Side-chain substitutions in an antibody Fv against a BolA-like protein

The target is a BolA-like protein from Oomycota: MWGALRRGLTPSQRSSSQGLSAMRRMLSTKSEAELAMQASLESQLEATHVKVLDVSGGCGAMYDIEIVSPRFVGQSRVKQHRMVNEALKNEIKEMHGLTIRTLTPEQFAAKQ

The starting binder is an antibody Fv: VH: QITLKESGPTLVKPTQTLTLTCTVSGFSLTFFTVHWIRQPPGKALEWLGVIYHDGEIDYNAAFMSRLTITKDNSKNQVVLTMNNMDPVDTATYYCAREDMITLEIEYWGQGTLVTVSS VL: DIQMTQSPSSLSASVGDRVTITCKASQDISNNVAWYQQKPGKAPKLLIYDASTRQTGVPDRFSGSGYGTDFTFTISSLQPEDIATYFCQQNYNEYRTFGQGTKLEIK

Predicted complex (target, then binder):
Amino acid sequence: MWGALRRGLTPSQRSSSQGLSAMRRMLSTKSEAELAMQASLESQLEATHVKVLDVSGGCGAMYDIEIVSPRFVGQSRVKQHRMVNEALKNEIKEMHGLTIRTLTPEQFAAKQ
Amino acid sequence: QITLKESGPTLVKPTQTLTLTCTVSGFSLTFFTVHWIRQPPGKALEWLGVIYHDGEIDYNAAFMSRLTITKDNSKNQVVLTMNNMDPVDTATYYCAREDMITLEIEYWGQGTLVTVSS
Amino acid sequence: DIQMTQSPSSLSASVGDRVTITCKASQDISNNVAWYQQKPGKAPKLLIYDASTRQTGVPDRFSGSGYGTDFTFTISSLQPEDIATYFCQQNYNEYRTFGQGTKLEIK
């Protein structure tokens, strides 16, 4: 985001920019996998809040997902979780574990 | 490596309150859902209720007036409390964990037989 | 409240026989059925979920089918170690409802 202002840097400054990028990732920047899953859930389930967290120390093996969607209204938790599993069916094949919290918009508002 | 173990009294008198503790190992209660199920001798399994990873609870309506499920994530314990015990409540009581992906009840404790008699 | 009615209540068969157990739900539950095996003195063991998906490590002789209200569990060639009580279970909603069980014995 704010790194876009630095695109015109020299090759030597680009090397420093690479080091800064690595430091931002070390400081808990979302991974490409976490962002891709978030986008998939937002698109497929009309999610209004998504938090995808790698809880395996960055290995991509275990994830914790919190998701809010109006599509969960009137659905049992089992069905809500199956909707998430279907949306992430390709990503789940690569996982060793997954924990999902599903909330309706009303449930999320009350939690705030 | 995943284990659940039920502990508590094996004999309870009618009208007394039963308290059973499920001690878990190999997983964190902050990420996993645990069920309580019982089985009267020679009879079908009866689902009692569930405590979700986030602490929310669902009870079987037939038992909810006298049933409480709680947990302490830091102690790895899930607790079942059932008031006003009756001889018909004699059963083996199980705690069990869902699989995180299939949501099926896959990991069971060994169970504990609770006998209710005077 | 979803009732699961299982039949038969008991069954006696010879080694090598094909065994069939049925379960009927009181309403449409799609494929939301699991089948458990319980040996005497032991906790139930999951065999089949989603009506027809075999759990990891479960022998090929165990299978399931059905959709809606009518479900079938089959052992294609009965083995001596299959002596147990078998239960269907629904998870269509937050509740888990078990069938009454089928006690399977070897002749």

Binder residues carry the prefix H: for the heavy chain or L: for the light chain, and target residues have no prefix. Numbering is sequential along each chain and follows no antibody scheme. All structures and binding outcomes here are computer predictions, not laboratory measurements.

The site has a basic, helical side, where R77, K79 and R82 lie among V78, H81 and N85. Next to it, a surface runs from I92 through the loop residues M95 and H96 into a strand, G97 to I100. In the starting model, the light chain meets K79 and R82, CDR-H2 rests against R77 and the strand, and CDR-H3 reaches both helix and strand. Each mutant is compared with the parent sequence, meaning the best design up to that point.

The first mutant carries H:M100F in CDR-H3, where the methionine lies against G97 and L98. The substitution is predicted to be strongly beneficial. Phenylalanine keeps those contacts and extends to I92, M95 and H96, while its backbone forms a hydrogen bond to N85. Elsewhere, L:N32 settles against R82. A broad, rigid ring probably covers the surface around G97, which has no side chain, better than a slender methionine does. H:M100F enters the parent sequence.

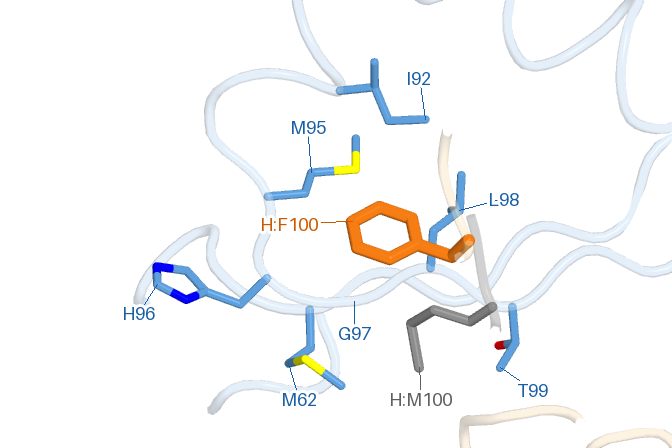
H:M100F near I92 and M95 to T99, with the old side chain in gray, the new one in orange and target residues in blue. Only one of the repeated predictions is pictured each time, with dashes for its possible hydrogen bonds; the text follows the consensus of the predictions, so the two can differ.

Further along CDR-H3, H:L103Y replaces a leucine that rests on H81. The predicted effect is strongly deleterious. Tyrosine contacts H81 and R82 and hydrogen bonds to N85, but the backbone bond from H:F100 to N85 disappears, as does the packing of L:N32 against R82. The larger side chain seems to gain its contacts at the expense of its neighbors. Leucine stays.

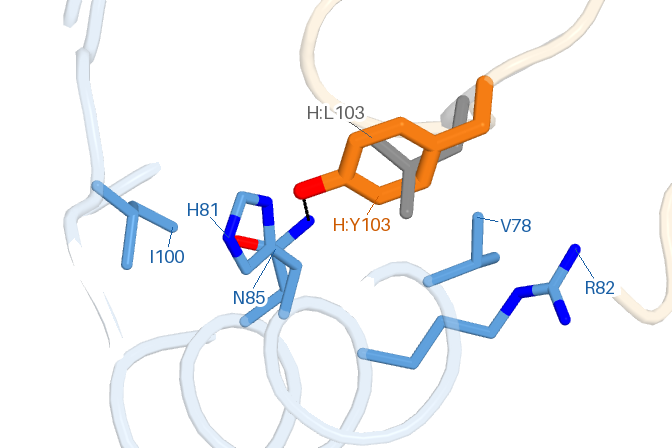
H:L103Y with V78, H81, R82 and N85.

The next mutant combines H:F100P and H:L103I, changing both the ring that covers the G97 surface and the leucine on H81. This pair is predicted to be strongly deleterious, and the model cannot place the binder reliably. Proline restricts the backbone and lacks an amide hydrogen, while isoleucine branches close to the main chain. Either could distort CDR-H3, but their effects cannot be separated.

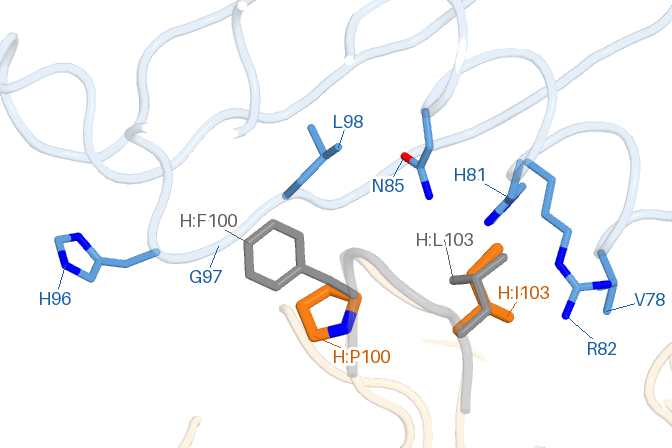
H:F100P and H:L103I with H81, R82, N85, G97 and L98.

H:F100Y adds a hydroxyl to the same ring, and its partner L:Y92R replaces a CDR-L3 tyrosine that lies along K79 and hydrogen bonds to it. Together they are predicted to be strongly deleterious. No dependable complex emerges, so only general chemistry can suggest a cause. A hydroxyl is costly to bury without a partner, and an arginine may be repelled by K79 and R82.

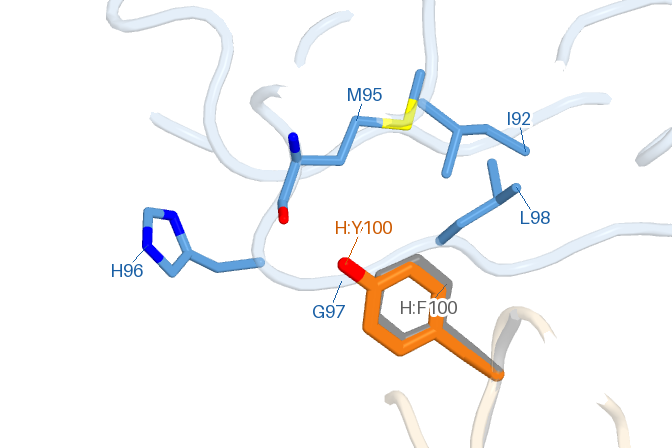
H:F100Y with I92 and M95 to L98.

Another mutant pairs H:Y52I with L:Y92W, exchanging the CDR-H2 tyrosine on R77 and the light-chain tyrosine on K79. The combination is predicted to be deleterious. Isoleucine still contacts R77, and L:E94 gains a salt bridge to that arginine, but tryptophan only grazes S76, V78, K79 and R82. The cost may come from the looser contact with K79, the loss of an aromatic face beside R77, or both.

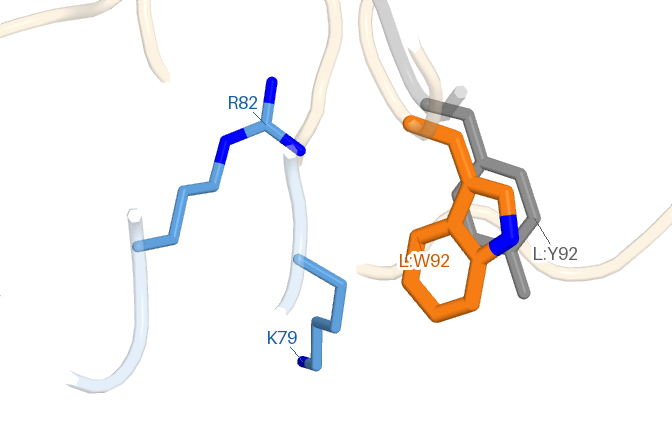
L:Y92W with K79 and R82.

H:Y52F removes just the hydroxyl from the tyrosine on R77. It comes with L:N91Y in CDR-L3, where asparagine hydrogen bonds to R82 through both backbone and side chain. This mutant is predicted to be strongly deleterious. Phenylalanine remains on R77, and the new tyrosine touches and hydrogen bonds to R82. However, the backbone bond is gone, L:N32 no longer packs against R82, and L:Y92 lets go of K79. These losses suggest crowding by L:Y91, although neither substitution is tested alone.

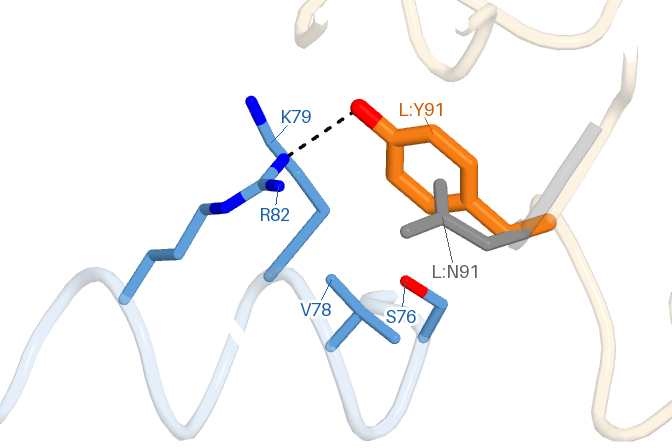
L:N91Y with S76, V78, K79 and R82, the old binder superimposed on the new pose.

Back in CDR-H3, H:F100A and H:L103F remove the ring over G97 and introduce one in place of the leucine on H81. The exchange is predicted to be strongly deleterious, and it leaves the binder's position uncertain. Alanine presumably uncovers the surface that phenylalanine occupies, while a ring at H:103 may disturb its neighbors, as tyrosine appears to do.

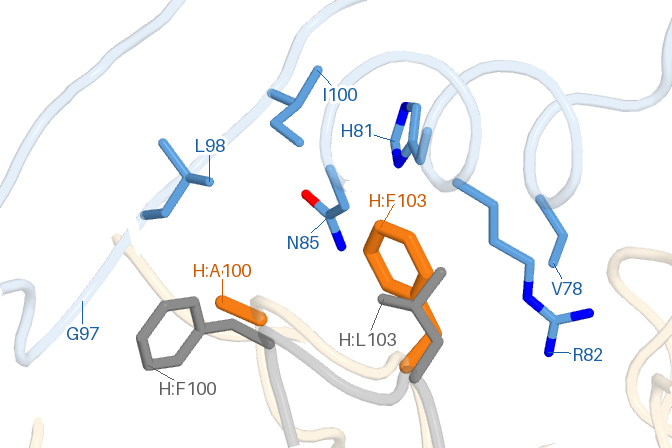
H:F100A and H:L103F with H81, R82, N85, G97 and L98.

H:I101M alters a CDR-H3 residue whose side chain touches I92 and whose backbone hydrogen bonds to N85. It is predicted to be neutral. Methionine preserves both interactions, probably because the bond belongs to the main chain and either nonpolar side chain can reach I92. The parent sequence keeps isoleucine.

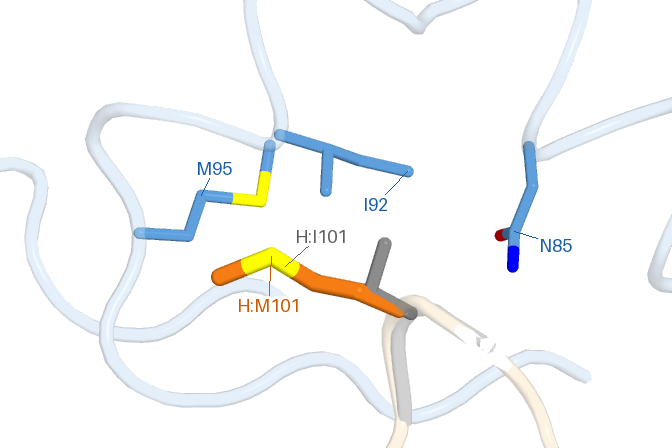
H:I101M with N85, I92 and M95.

L:Y92M changes only the tyrosine that lies against K79 and hydrogen bonds to it. The predicted effect is deleterious. Methionine makes glancing contact with S76 and R82 and does not engage K79, and the packing of L:N32 against R82 is lost. Since tryptophan also engages K79 poorly, hydrophobic bulk alone seems unable to replace tyrosine's shape and hydroxyl.

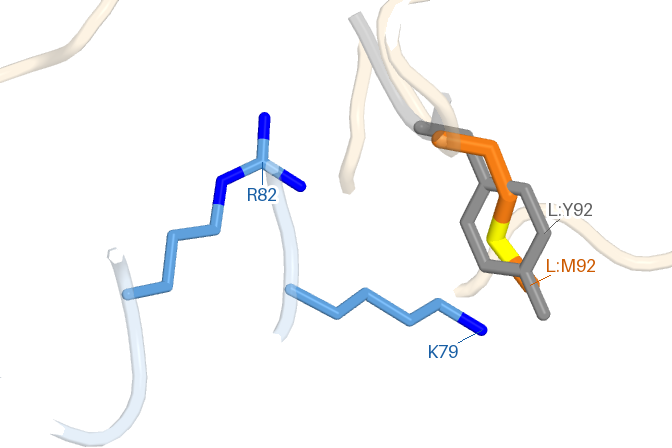
L:Y92M with K79 and R82.

In the next mutant, H:H53N replaces a CDR-H2 histidine resting on T99, and H:L103E replaces the leucine on H81. The pair is predicted to be strongly deleterious, with no trustworthy structure to inspect. Glutamate might seem suited to a basic helix, but a charge at a packed position must shed water, which may cost more than it returns. The smaller asparagine may also cover T99 less well.

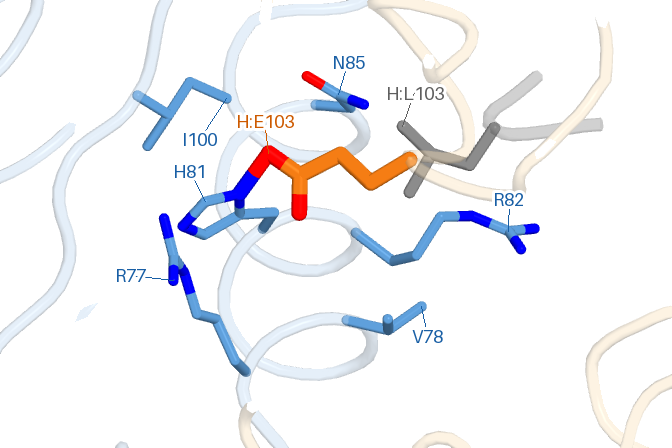
H:L103E with R77, V78, H81, R82 and N85.

H:D58Y in CDR-H2 and L:S30E in CDR-L1 both change residues that have no consistent contact with the target. This mutant is predicted to be beneficial. The glutamate forms a salt bridge with K79, while the tyrosine only brushes R77. Extending an acid to a lysine that serine does not engage is a plausible source of the gain, though the tyrosine may contribute. Both substitutions join H:M100F in the parent sequence.

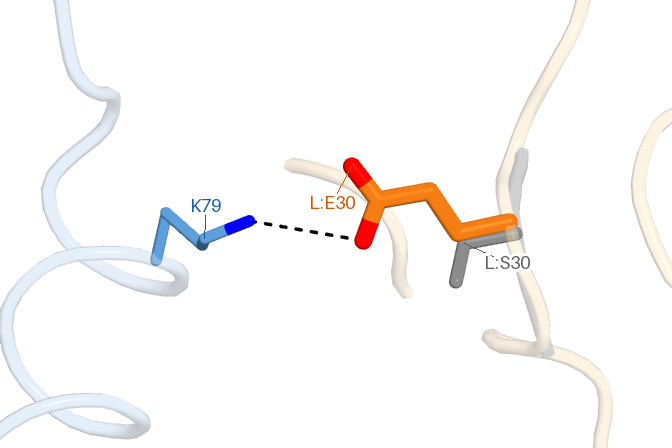
L:S30E with K79.

H:Y52D puts an acid in place of the ring that lies against R77. It is predicted to be strongly deleterious. Aspartate finds no lasting contact, and the binder shifts on the target. The salt bridges that H:D54 and H:E56 make with R77 in the parent are lost, along with a hydrogen bond from L:E94 to the V78 backbone. With acids already around it, R77 probably gains more from a supporting surface than from another charge.

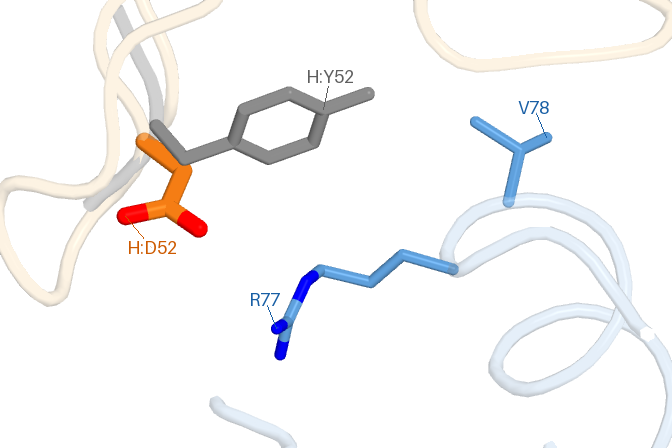
H:Y52D with R77 and V78.

The following mutant combines H:Y52D with H:D54N, removing both the ring on R77 and a salt bridge to it. It is predicted to be deleterious relative to the parent sequence, though less so than H:Y52D alone. H:D52 again sits idle, but H:N54 hydrogen bonds to the I100 backbone. H:F31 in CDR-H1 gains contact with G97 and L98, while H:L103 loses the contact it has with R82 in the parent. The partial recovery may reflect the new contacts or reduced repulsion among the CDR-H2 acids. Neither substitution is kept.

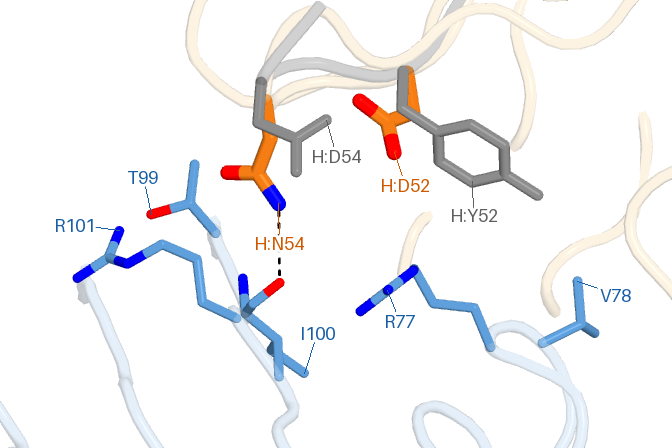
H:Y52D and H:D54N with R77, V78, T99, I100 and R101.

H:H53Y enlarges the ring that rests on T99. The substitution is predicted to be beneficial. Tyrosine stays on T99 and hydrogen bonds to the I100 backbone, a bond that histidine makes in the starting model but not in the current parent. The longer side chain probably reaches the strand's main chain more easily while keeping its packing. H:H53Y is carried forward.

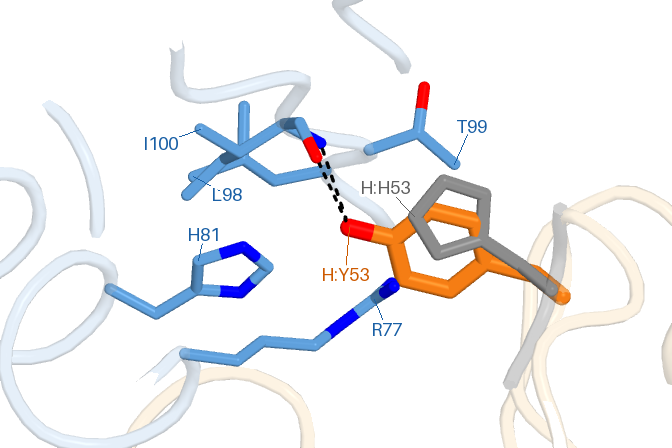
H:H53Y with R77, H81, L98, T99 and I100.

H:D54V and H:L103M replace, respectively, an aspartate paired with R77 and the leucine against H81 and R82. Their joint effect is predicted to be strongly deleterious. Valine gives up the salt bridge and touches R101. Methionine keeps the leucine's contacts, yet hydrogen bonds are lost from the H:F100 backbone to N85, from L:N91 to R82 and from L:E94 to the V78 backbone. Either substitution could be unsettling the wider interface.

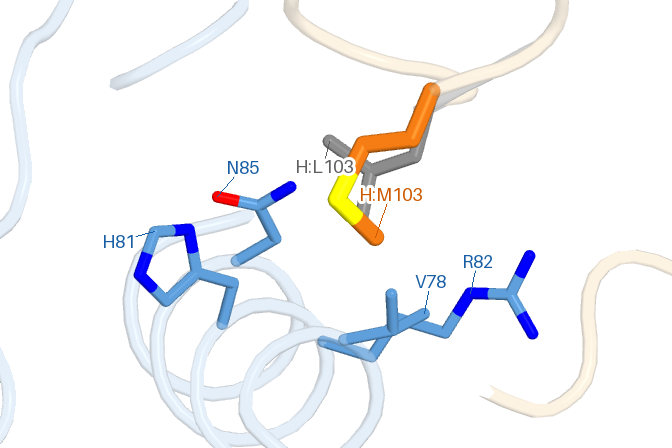
H:L103M with V78, H81, R82 and N85.

L:N32Q lengthens a CDR-L1 side chain that both touches R82 and hydrogen bonds to it. The predicted effect is neutral. Glutamine retains both roles, although L:N91 loses a hydrogen bond to R82. Either amide seems able to serve here, and asparagine remains in the parent sequence.

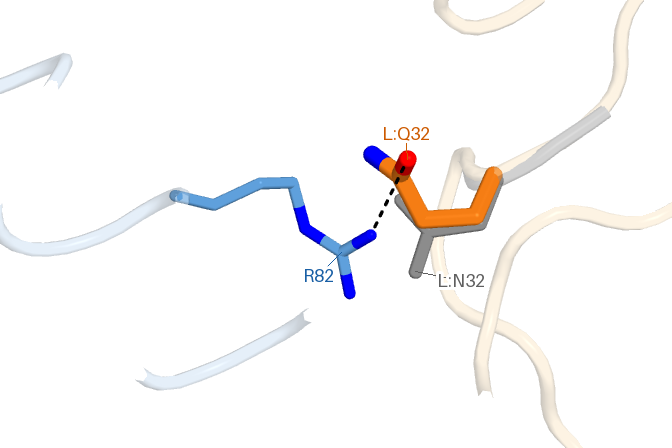
L:N32Q with R82.

H:T30H changes a CDR-H1 threonine that only skims T99. It is predicted to be neutral. Histidine makes equally little contact, so the position probably lies too far out for this exchange to matter. Threonine is retained.

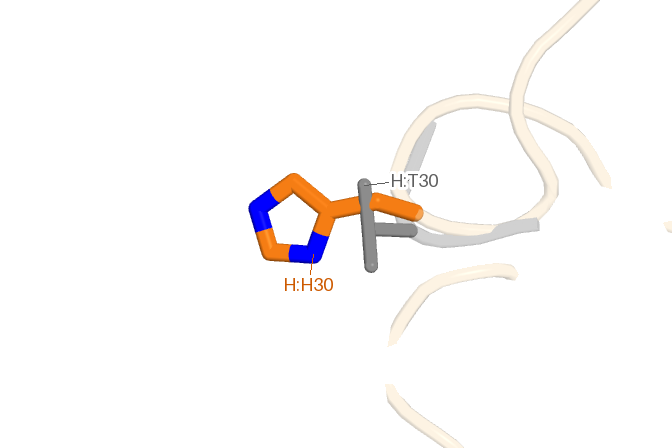
H:T30H, with no target residue near enough to be drawn.

The best design overall is the H:H53Y mutant, which also carries H:M100F, H:D58Y and L:S30E. Together these substitutions are predicted to be strongly beneficial relative to the start, and the interface is modelled with confidence.

Its sequence is: VH: QITLKESGPTLVKPTQTLTLTCTVSGFSLTFFTVHWIRQPPGKALEWLGVIYYDGEIYYNAAFMSRLTITKDNSKNQVVLTMNNMDPVDTATYYCAREDFITLEIEYWGQGTLVTVSS VL: DIQMTQSPSSLSASVGDRVTITCKASQDIENNVAWYQQKPGKAPKLLIYDASTRQTGVPDRFSGSGYGTDFTFTISSLQPEDIATYFCQQNYNEYRTFGQGTKLEIK

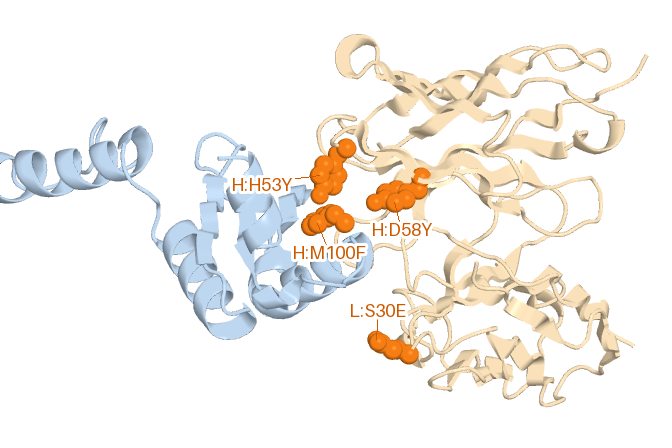
The final complex, with the target in pale blue, the binder in pale orange and the side chains that differ from the start as orange spheres.

On the strand side of this target, the predictions favor aromatic packing combined with backbone hydrogen bonds. Phenylalanine at H:100 covers I92 and M95 to L98 and gives the largest predicted gain. Tyrosine at H:53 lies on T99 and bonds to the I100 backbone, while the unvaried H:F31 contacts V55, M62 and T99. The CDR-H3 backbone holds N85, with either isoleucine or methionine at H:101. Leucine is favored at H:103, against H81 and R82. Every mutant that replaces it fares much worse, although only tyrosine is tested alone.

On the basic helix, the predictions favor acids alongside rings and amides. R77 takes packing from H:Y52 and L:E94 and salt bridges from H:D54 and H:E56. K79 similarly takes a ring from L:Y92 and a charge from L:E30, while R82 is met by amides at L:32 and L:91. The predictions argue against trading a packing residue for a charge, as at H:52, against replacing H:F100 or L:Y92, and against large rings at H:103 and probably L:91, where new contacts appear to cost existing backbone hydrogen bonds.